# Designing a minibinder against a Lachnospiraceae Hpt domain

A phenylalanine, with a valine and a leucine close by, marks a hydrophobic patch on the Hpt domain-containing protein from unclassified Lachnospiraceae. That patch and its polar surroundings formed the site for a 72-residue minibinder. All structures and binding effects described here came from computation, and none was measured.

Target sequence, possibly one domain of the protein: MTDLQKERLEGLGVNIEETMERFVENEALYFRCLNKLQDDKNFSLMCDAIEEGTDAGKAFDAAHALKGVSANLGLNKLFNELRVITEVFRAGSMDYDTDNLERLKAAYSEAISTIQTL

Starting binder: MTLKEAEEFVKKLLKLLKEGKEEEVEEELVKKMGKNAYADAAYLVMKLLLDGDITVEEAVEHVYKAYKKASQ

Folding the sequences together gives this model.
């Protein structure tokens, strides 16, 4: 992993040492898992459920799945925003903080954009 | 767990994933490795295998090493 790649990942909140340990120091596998985020449908499913506004369970399922993947990849900026909004949906509520959702969308976009430069 | 046993385990998990039994795969990983970050990462690696992005041999190597780390 280059110093530039580390710096870019750290910008997403990744702790490099901690993340590499869970991937048993296999950088190639980590990058492959990281790249698969671009194919993960949960962000769009969550946004669709939020737009519909009628099914907190559907919003929860998508947000919770994306939160888990974000944590496993070490994407802590995205993870922290997802952690907050998933608790609103877990409670059966759709009364989330709109600033939370804005930061979540920005963190997701930043993660996807950064992954494409690695 | 031996390398041969890891191969059998990975093939079992892949079969479960192909059947859409994602929760069962997560449970099997937790049973083998414990509820920890190694099991979490191994799940992502198994999804790579399902999609054909890595070989069975690559997945087996990862799972074997992760199991050894989780067991220390």
């Amino acid at each position: 992993m280059t110093d530039l790649q580390k710096e870019r990942l750290e910008g997403l909140g990744v702790n490099i040492e901690e993340t590499m340990e869970r991937f048993v120091e296999n950088e190639a596998l980590y990058f492959r898992c990281l790249n698969k985020l671009q194919d993960d449908k949960n962000f769009s499913l969550m946004c669709d459920a939020i737009e519909e506004g009628t099914d907190a369970g559907k919003a929860f399922d998508a947000a919770h799945a994306l939160k888990g993947v974000s944590a496993n990849l070490g994407l802590n900026k995205l993870f922290n925003e997802l952690r907050v909004i998933t608790e609103v949906f877990r409670a059966g509520s759709m009364d989330y903080d709109t600033d939370n959702l804005e930061r979540l969308k920005a963190a997701y976009s930043e993660a996807i954009s950064t992954i494409q430069t690695l | 767990m031996t390398l041969k046993e890891a191969e059998e385990f990975v093939k079992k998990l892949l079969k479960l994933l192909k059947e859409g039994k994602e929760e069962e795969v997560e449970e099997e990983l937790v049973k083998k490795m414990g509820k920890n970050a190694y099991a979490d990462a191994a799940y992502l690696v198994m999804k790579l295998l399902l999609d054909g992005d890595i070989t069975v041999e690559e997945a087996v190597e990862h799972v074997y090493k992760a199991y050894k780390k989780a067991s220390q």

In the starting model, the binder's third helix ran from the target's Glu21 and Arg22, past Phe23, Leu29 and Asn72, to Arg32 and Lys36. Its fourth helix lay against Phe23, Val24 and Leu29. Each candidate was built from and compared with the reference, meaning the best design so far, which at first was the starting binder.

## The rim and center of the interface

What Asp51Glu + His62Tyr did, basically, was leave predicted binding about as it was. On the binder's third helix, Glu51 kept the salt bridge to the target's Lys36 but lost the packing that aspartate had made there. On the fourth helix, Tyr62 retained histidine's contacts with the target's Phe23 and Leu29, reached Val24 and hydrogen-bonded to the backbone of Arg22. Elsewhere, the binder's Tyr38 stopped packing against Glu21, and its Leu44 left Leu73. Gains and losses may have cancelled, and the reference stayed.

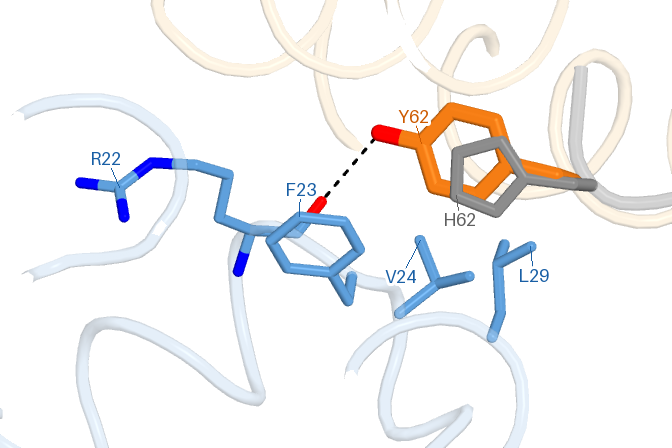
His62Tyr near the target's Arg22, Phe23, Val24 and Leu29, with the old side chain in gray, the new one in orange and target residues in blue. Throughout, dashed lines are the polar contacts of just the one model drawn; the text goes by what most predictions agree on, which may be fewer bonds.

Leu44Glu against the reference gave the predicted advantage to the candidate. Leucine, midway along the third helix, had rested against the target's Cys33, Asn72 and Leu73. Glutamate kept only Asn72 but added a hydrogen bond to it, while the binder's Val45 gained contact with Phe23. A carboxylate can accept a hydrogen bond from an asparagine amide, and that pairing may have been worth more than the lost hydrophobic contact. This candidate became the reference.

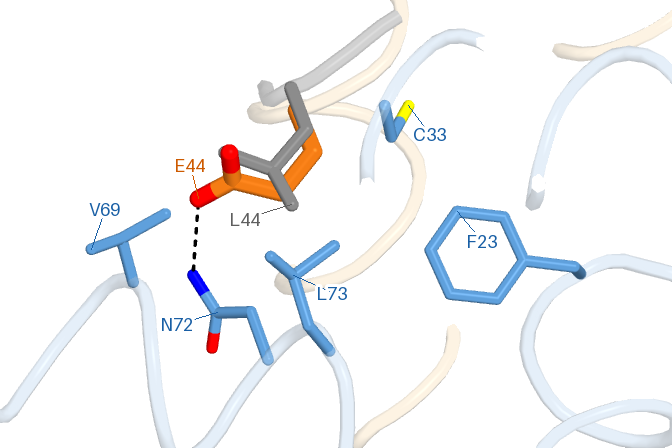
Leu44Glu among the target's Phe23, Cys33, Val69, Asn72 and Leu73.

When Lys47Ile was introduced, the modelled complex was much weaker. Lysine, a turn further along the helix, had only grazed the target's Val69. Isoleucine made no lasting contact with the target, and the binder's Val45 lost Phe23. These small changes hardly explained so large a drop, though a short, branched hydrophobic side chain may be ill suited to this edge. The edit was dropped.

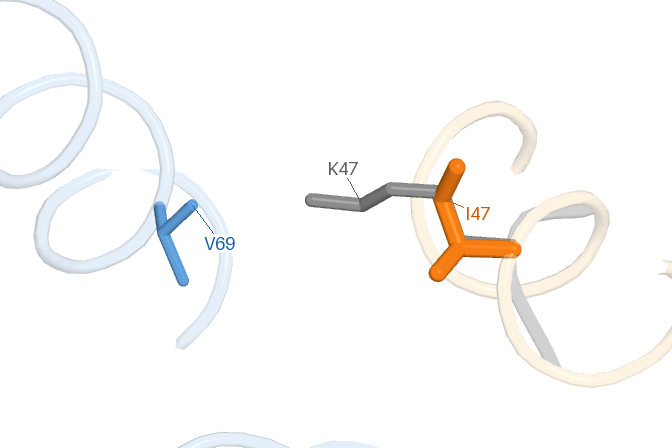
Lys47Ile beside the target's Val69.

## Around the target's Phe23 and Val24

Following Ala41Asp + Lys65Met, predicted binding was severely impaired. The binder's Ala41 had nestled against the target's Arg22 and Phe23, and its Lys65 had lain against Val24. The candidate could not be placed reliably on the target, so its new contacts were unknown. Pressing a charge against a phenylalanine ring is a plausible cause, but the methionine could also have contributed. Neither edit was kept.

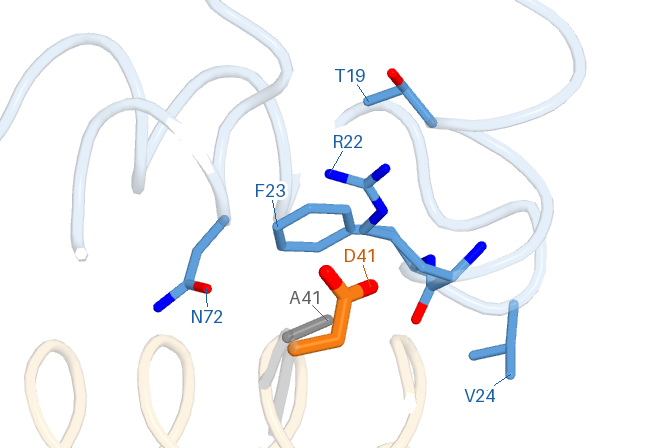
Ala41Asp, with the candidate laid onto the earlier design's pose, near the target's Thr19, Arg22, Phe23, Val24 and Asn72.

With Val45Ile + Ala66Val, what we saw in the prediction was far looser binding. Ile45 touched the target's Phe23 and Leu29, just as valine had. Val66, on the fourth helix, pressed against Val24 where alanine had only brushed it, and the binder's Tyr38 also reached Val24. The contacts alone did not account for the loss. Extra bulk may have strained a close fit, a reminder that more contact need not mean a better design. The reference was unchanged.

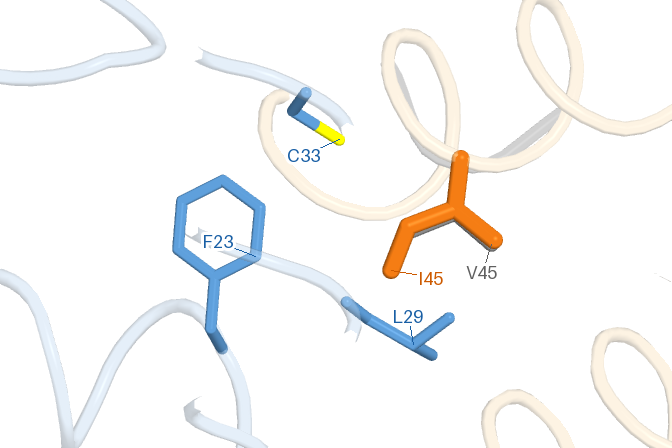
Val45Ile next to the target's Phe23, Leu29 and Cys33.

What His62Glu did was sharply reduce predicted binding. In the reference, the histidine ring lay on the target's Phe23, Val24 and Leu29, whereas with glutamate no dependable binding arrangement emerged. As a lone edit, this tied the loss to position 62. The likely reason was that a carboxylate gives up water at great cost and finds no partner among hydrophobic side chains. Histidine stayed.

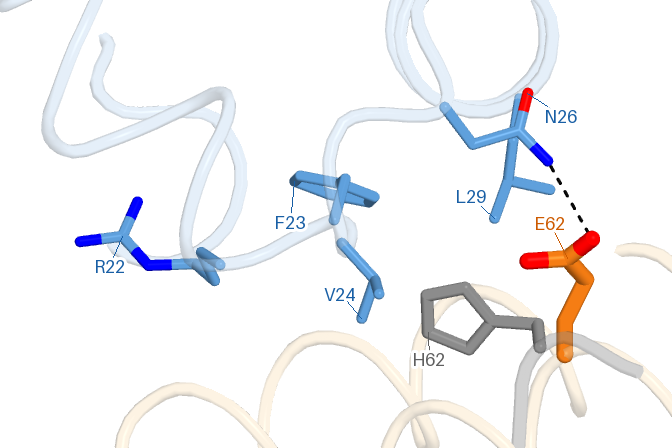
His62Glu facing the target's Arg22, Phe23, Val24, Asn26 and Leu29.

## Between the target's Asn72 and the hydrophobic patch

Glu44Ser + Ala66Val against the reference gave a large predicted advantage to the reference. The binder's Glu44 had packed against and hydrogen-bonded to the target's Asn72, while Ala66 sat at the fringe of Val24. The candidate's position on the target was too uncertain to read contacts from. Serine may have been too short to replace glutamate, but Val66 had already appeared in another poor candidate, so blame could not be assigned. Both edits were discarded.

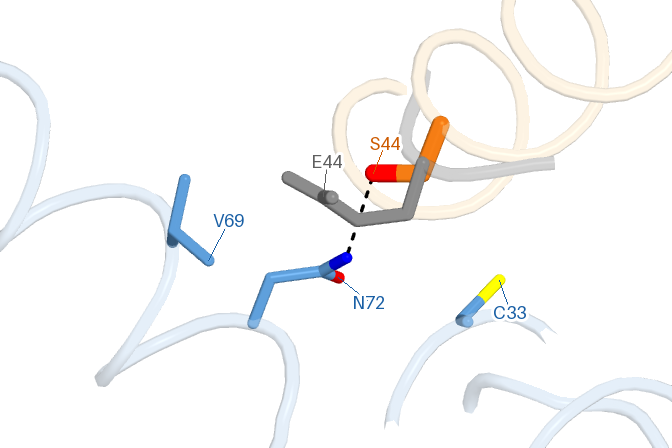
Glu44Ser near the target's Cys33, Val69 and Asn72.

When Glu44Met + Val45Trp was introduced, the complex was predicted to be far weaker, and again no trustworthy arrangement was found. Methionine removed the carboxylate that had bonded to the target's Asn72. Tryptophan put a large double ring where a small valine had fitted against Phe23 and Leu29. Either the missing bond or crowding could have been responsible, and the reference stood.

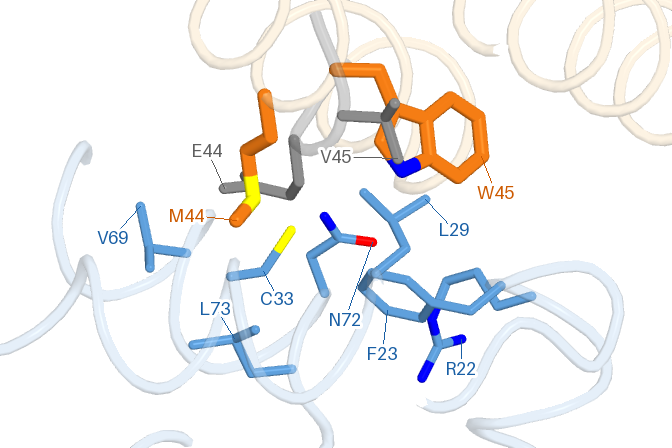
Glu44Met + Val45Trp amid the target's Arg22, Phe23, Leu29, Cys33, Val69, Asn72 and Leu73.

Following Leu50Lys + His62Phe, the complex showed improved predicted binding. Position 50, on the third helix, had no persistent target contact with either side chain. Phe62 covered the target's Phe23, Val24 and Leu29 as histidine had, although the binder's Val45 lost Phe23. A wholly nonpolar ring probably suited this patch better than histidine's polar one, but an indirect benefit from Lys50 could not be excluded. Both edits entered the new reference.

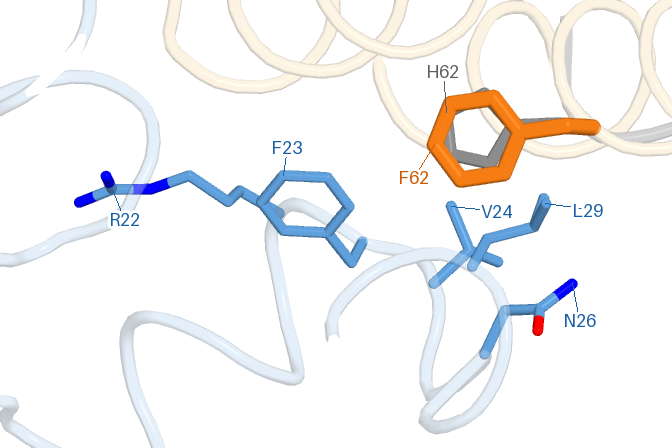
His62Phe against the target's Arg22, Phe23, Val24, Asn26 and Leu29.

## The binder's first helix and the contacts around the target's Lys36

On introducing Val10Ala, we saw essentially steady predicted binding. This position lay in the binder's first helix, away from the target, and neither residue made a sustained contact. The binder's Lys47 picked up some packing against the target's Lys36, without evident benefit. The reference kept its valine.

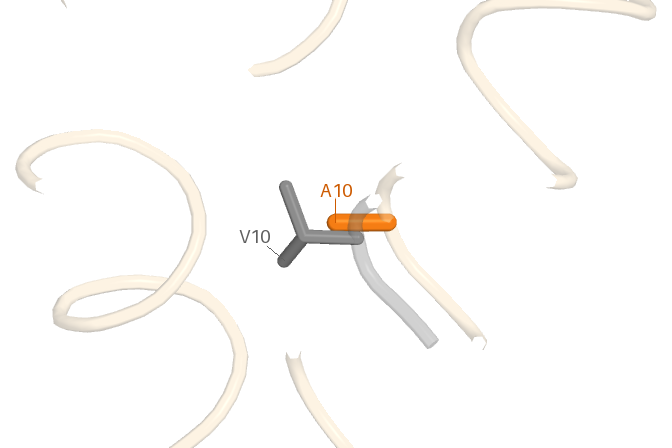
Val10Ala, with no target residue close enough to be drawn.

What Asp51Glu + Phe62Asp did was greatly reduce predicted binding. The binder's Asp51 had formed a salt bridge with the target's Lys36, and its Phe62 had covered Phe23, Val24 and Leu29. The candidate yielded no reliable model of the complex. Since Glu51 had earlier appeared in a candidate that tied, while glutamate at 62 was damaging by itself, Asp62 was the likelier culprit. Neither edit went forward.

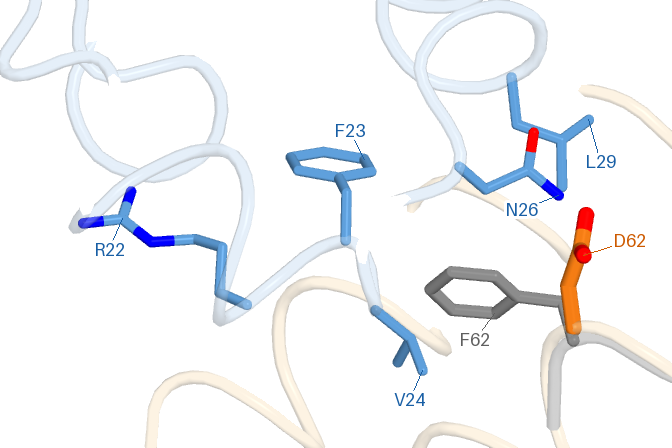
Phe62Asp, with the candidate laid onto the earlier design's pose, near the target's Arg22, Phe23, Val24, Asn26 and Leu29.

Lys47Arg + Leu48Ala against the reference left the reference far ahead in predicted binding. The binder's Leu48 had spanned the target's Arg32, Cys33 and Lys36, whereas alanine reached only Lys36. Arg47 formed a salt bridge with the target's Asp40, but also brought its positive charge close to Lys36, which lysine had only skimmed. Lost packing and repulsion may together have outweighed the new bridge. The pair was set aside.

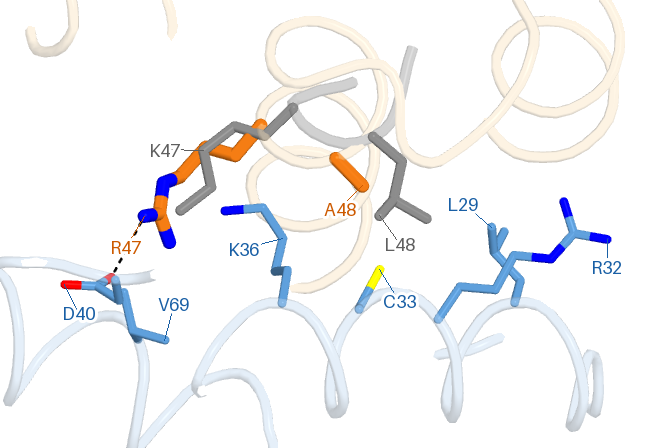
Lys47Arg + Leu48Ala by the target's Leu29, Arg32, Cys33, Lys36, Asp40 and Val69.

When Glu44Lys + Leu48Glu was introduced, the computed complex was much weaker, and the binder's placement became uncertain. Lysine reversed the charge facing the target's Asn72 and could not accept glutamate's hydrogen bond. Glu48 might seem a good partner for the target's Arg32 and Lys36, but leucine had probably been using their hydrocarbon stems, along with Cys33, as a nonpolar surface. The two effects could not be separated, and the reference remained.

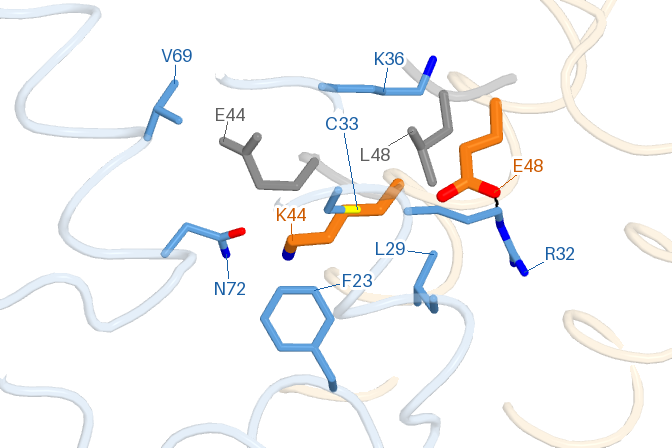
Glu44Lys + Leu48Glu near the target's Phe23, Leu29, Arg32, Cys33, Lys36, Val69 and Asn72.

## The start of the third helix and the face beyond it

Following Lys35Asn + Asp40Gly, the binder showed improved predicted binding. Position 35, in the loop before the third helix, stayed clear of the target before and after. The binder's Asp40 had packed against the target's Asn72, and Gly40 instead made a backbone hydrogen bond to it. The binder's Lys47 also settled against Lys36. Removing the side chain may have let the helix approach Asn72 more closely, though Asn35 might have helped the loop. The pair was carried into the new reference.

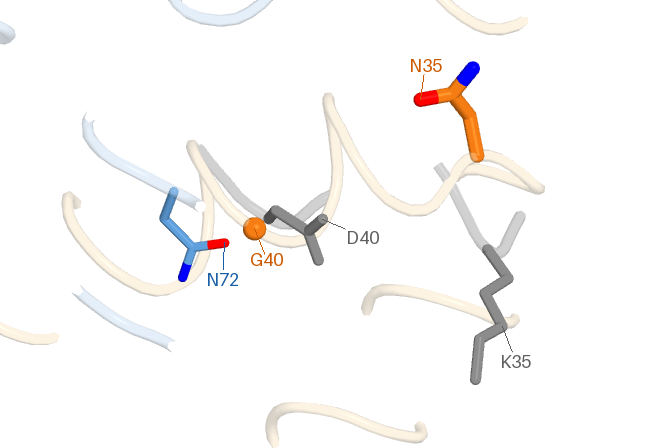
Lys35Asn + Asp40Gly, shown with the target's Asn72.

With Gly40Asp + Phe62Asn, what we saw was much looser predicted binding. Restoring aspartate traded the backbone hydrogen bond to the target's Asn72 for simple packing, and the binder's Glu44 lost a contact it had by then made with Val69. Asn62 touched only Leu29, giving up Phe23 and Val24, although the binder's Val45 regained Phe23. Both edits plausibly hurt, and the result suggested that even an uncharged polar group was a poor substitute for the ring. Neither was retained.

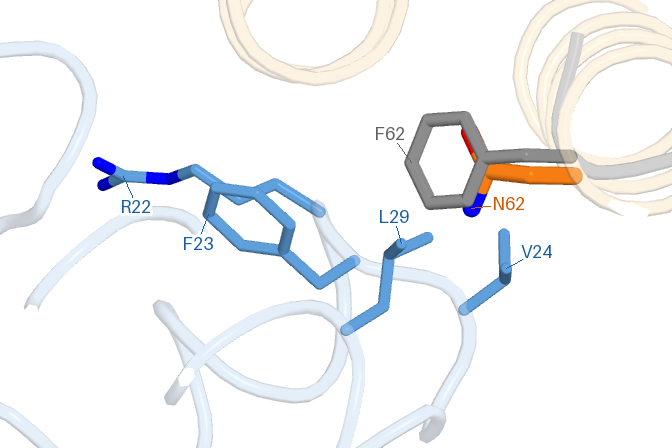
Phe62Asn opposite the target's Arg22, Phe23, Val24 and Leu29.

What Ala41Ile + Leu48Arg did was cut predicted binding steeply. Ile41 kept alanine's contacts with the target's Arg22 and Phe23 and added Asn72. Arg48 held on to Cys33 and Lys36 but lost Arg32 and placed like charge beside Lys36. The binder's Asp53 gained packing against Lys36, yet its Tyr38 lost both packing and a hydrogen bond to Glu21, and its Glu44 lost contact with Cys33. Bulk at 41 and repulsion at 48 may have shifted the helix. The reference was kept.

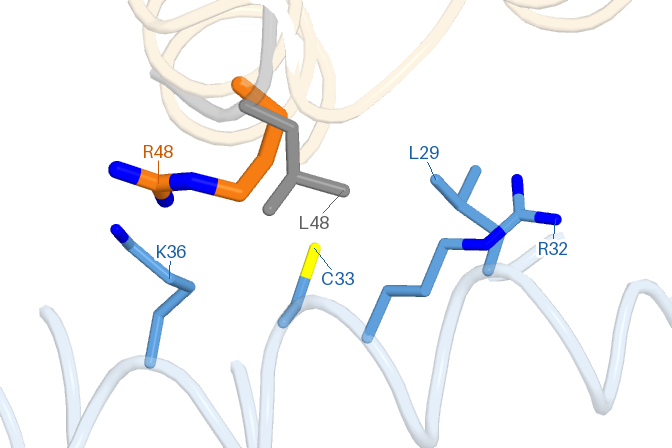
Leu48Arg beside the target's Leu29, Arg32, Cys33 and Lys36.

## The interface as a whole

The best design carried Lys35Asn + Asp40Gly + Leu44Glu + Leu50Lys + His62Phe. It was predicted to bind far better than the starting binder, and its interface was modelled with confidence.

Final binder: MTLKEAEEFVKKLLKLLKEGKEEEVEEELVKKMGNNAYAGAAYEVMKLLKDGDITVEEAVEFVYKAYKKASQ

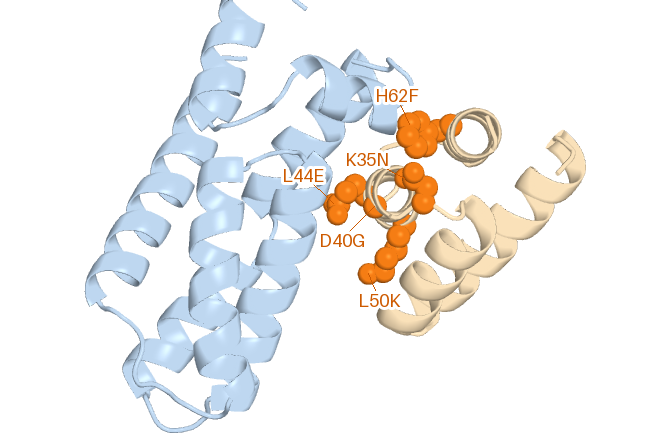
The whole final complex, with the target in pale blue, the binder in pale orange and the side chains that differ from the start as orange spheres.

The predictions favored a nonpolar aromatic ring at binder position 62, over the target's Phe23, Val24 and Leu29, and hydrogen bonds to the target's Asn72 from Glu44 and the backbone of Gly40. Between these anchors, the favored design had compact Ala41 and Val45, with Leu48 lying across the target's Arg32, Cys33 and Lys36. At the rim, the binder's Tyr38 bonded to Glu21, Asp51 paired with Lys36, and Glu58 with Arg32, although no candidate isolated their contributions.

The predictions disfavored acidic or small polar residues at binder position 62 and isoleucine in place of Lys47. With less certainty, because the edits came in pairs, they also argued against extra bulk at 41, 45 and 66, charge at 41, shrinking or charging Leu48, giving up Glu44, and bringing arginine close to the target's Lys36.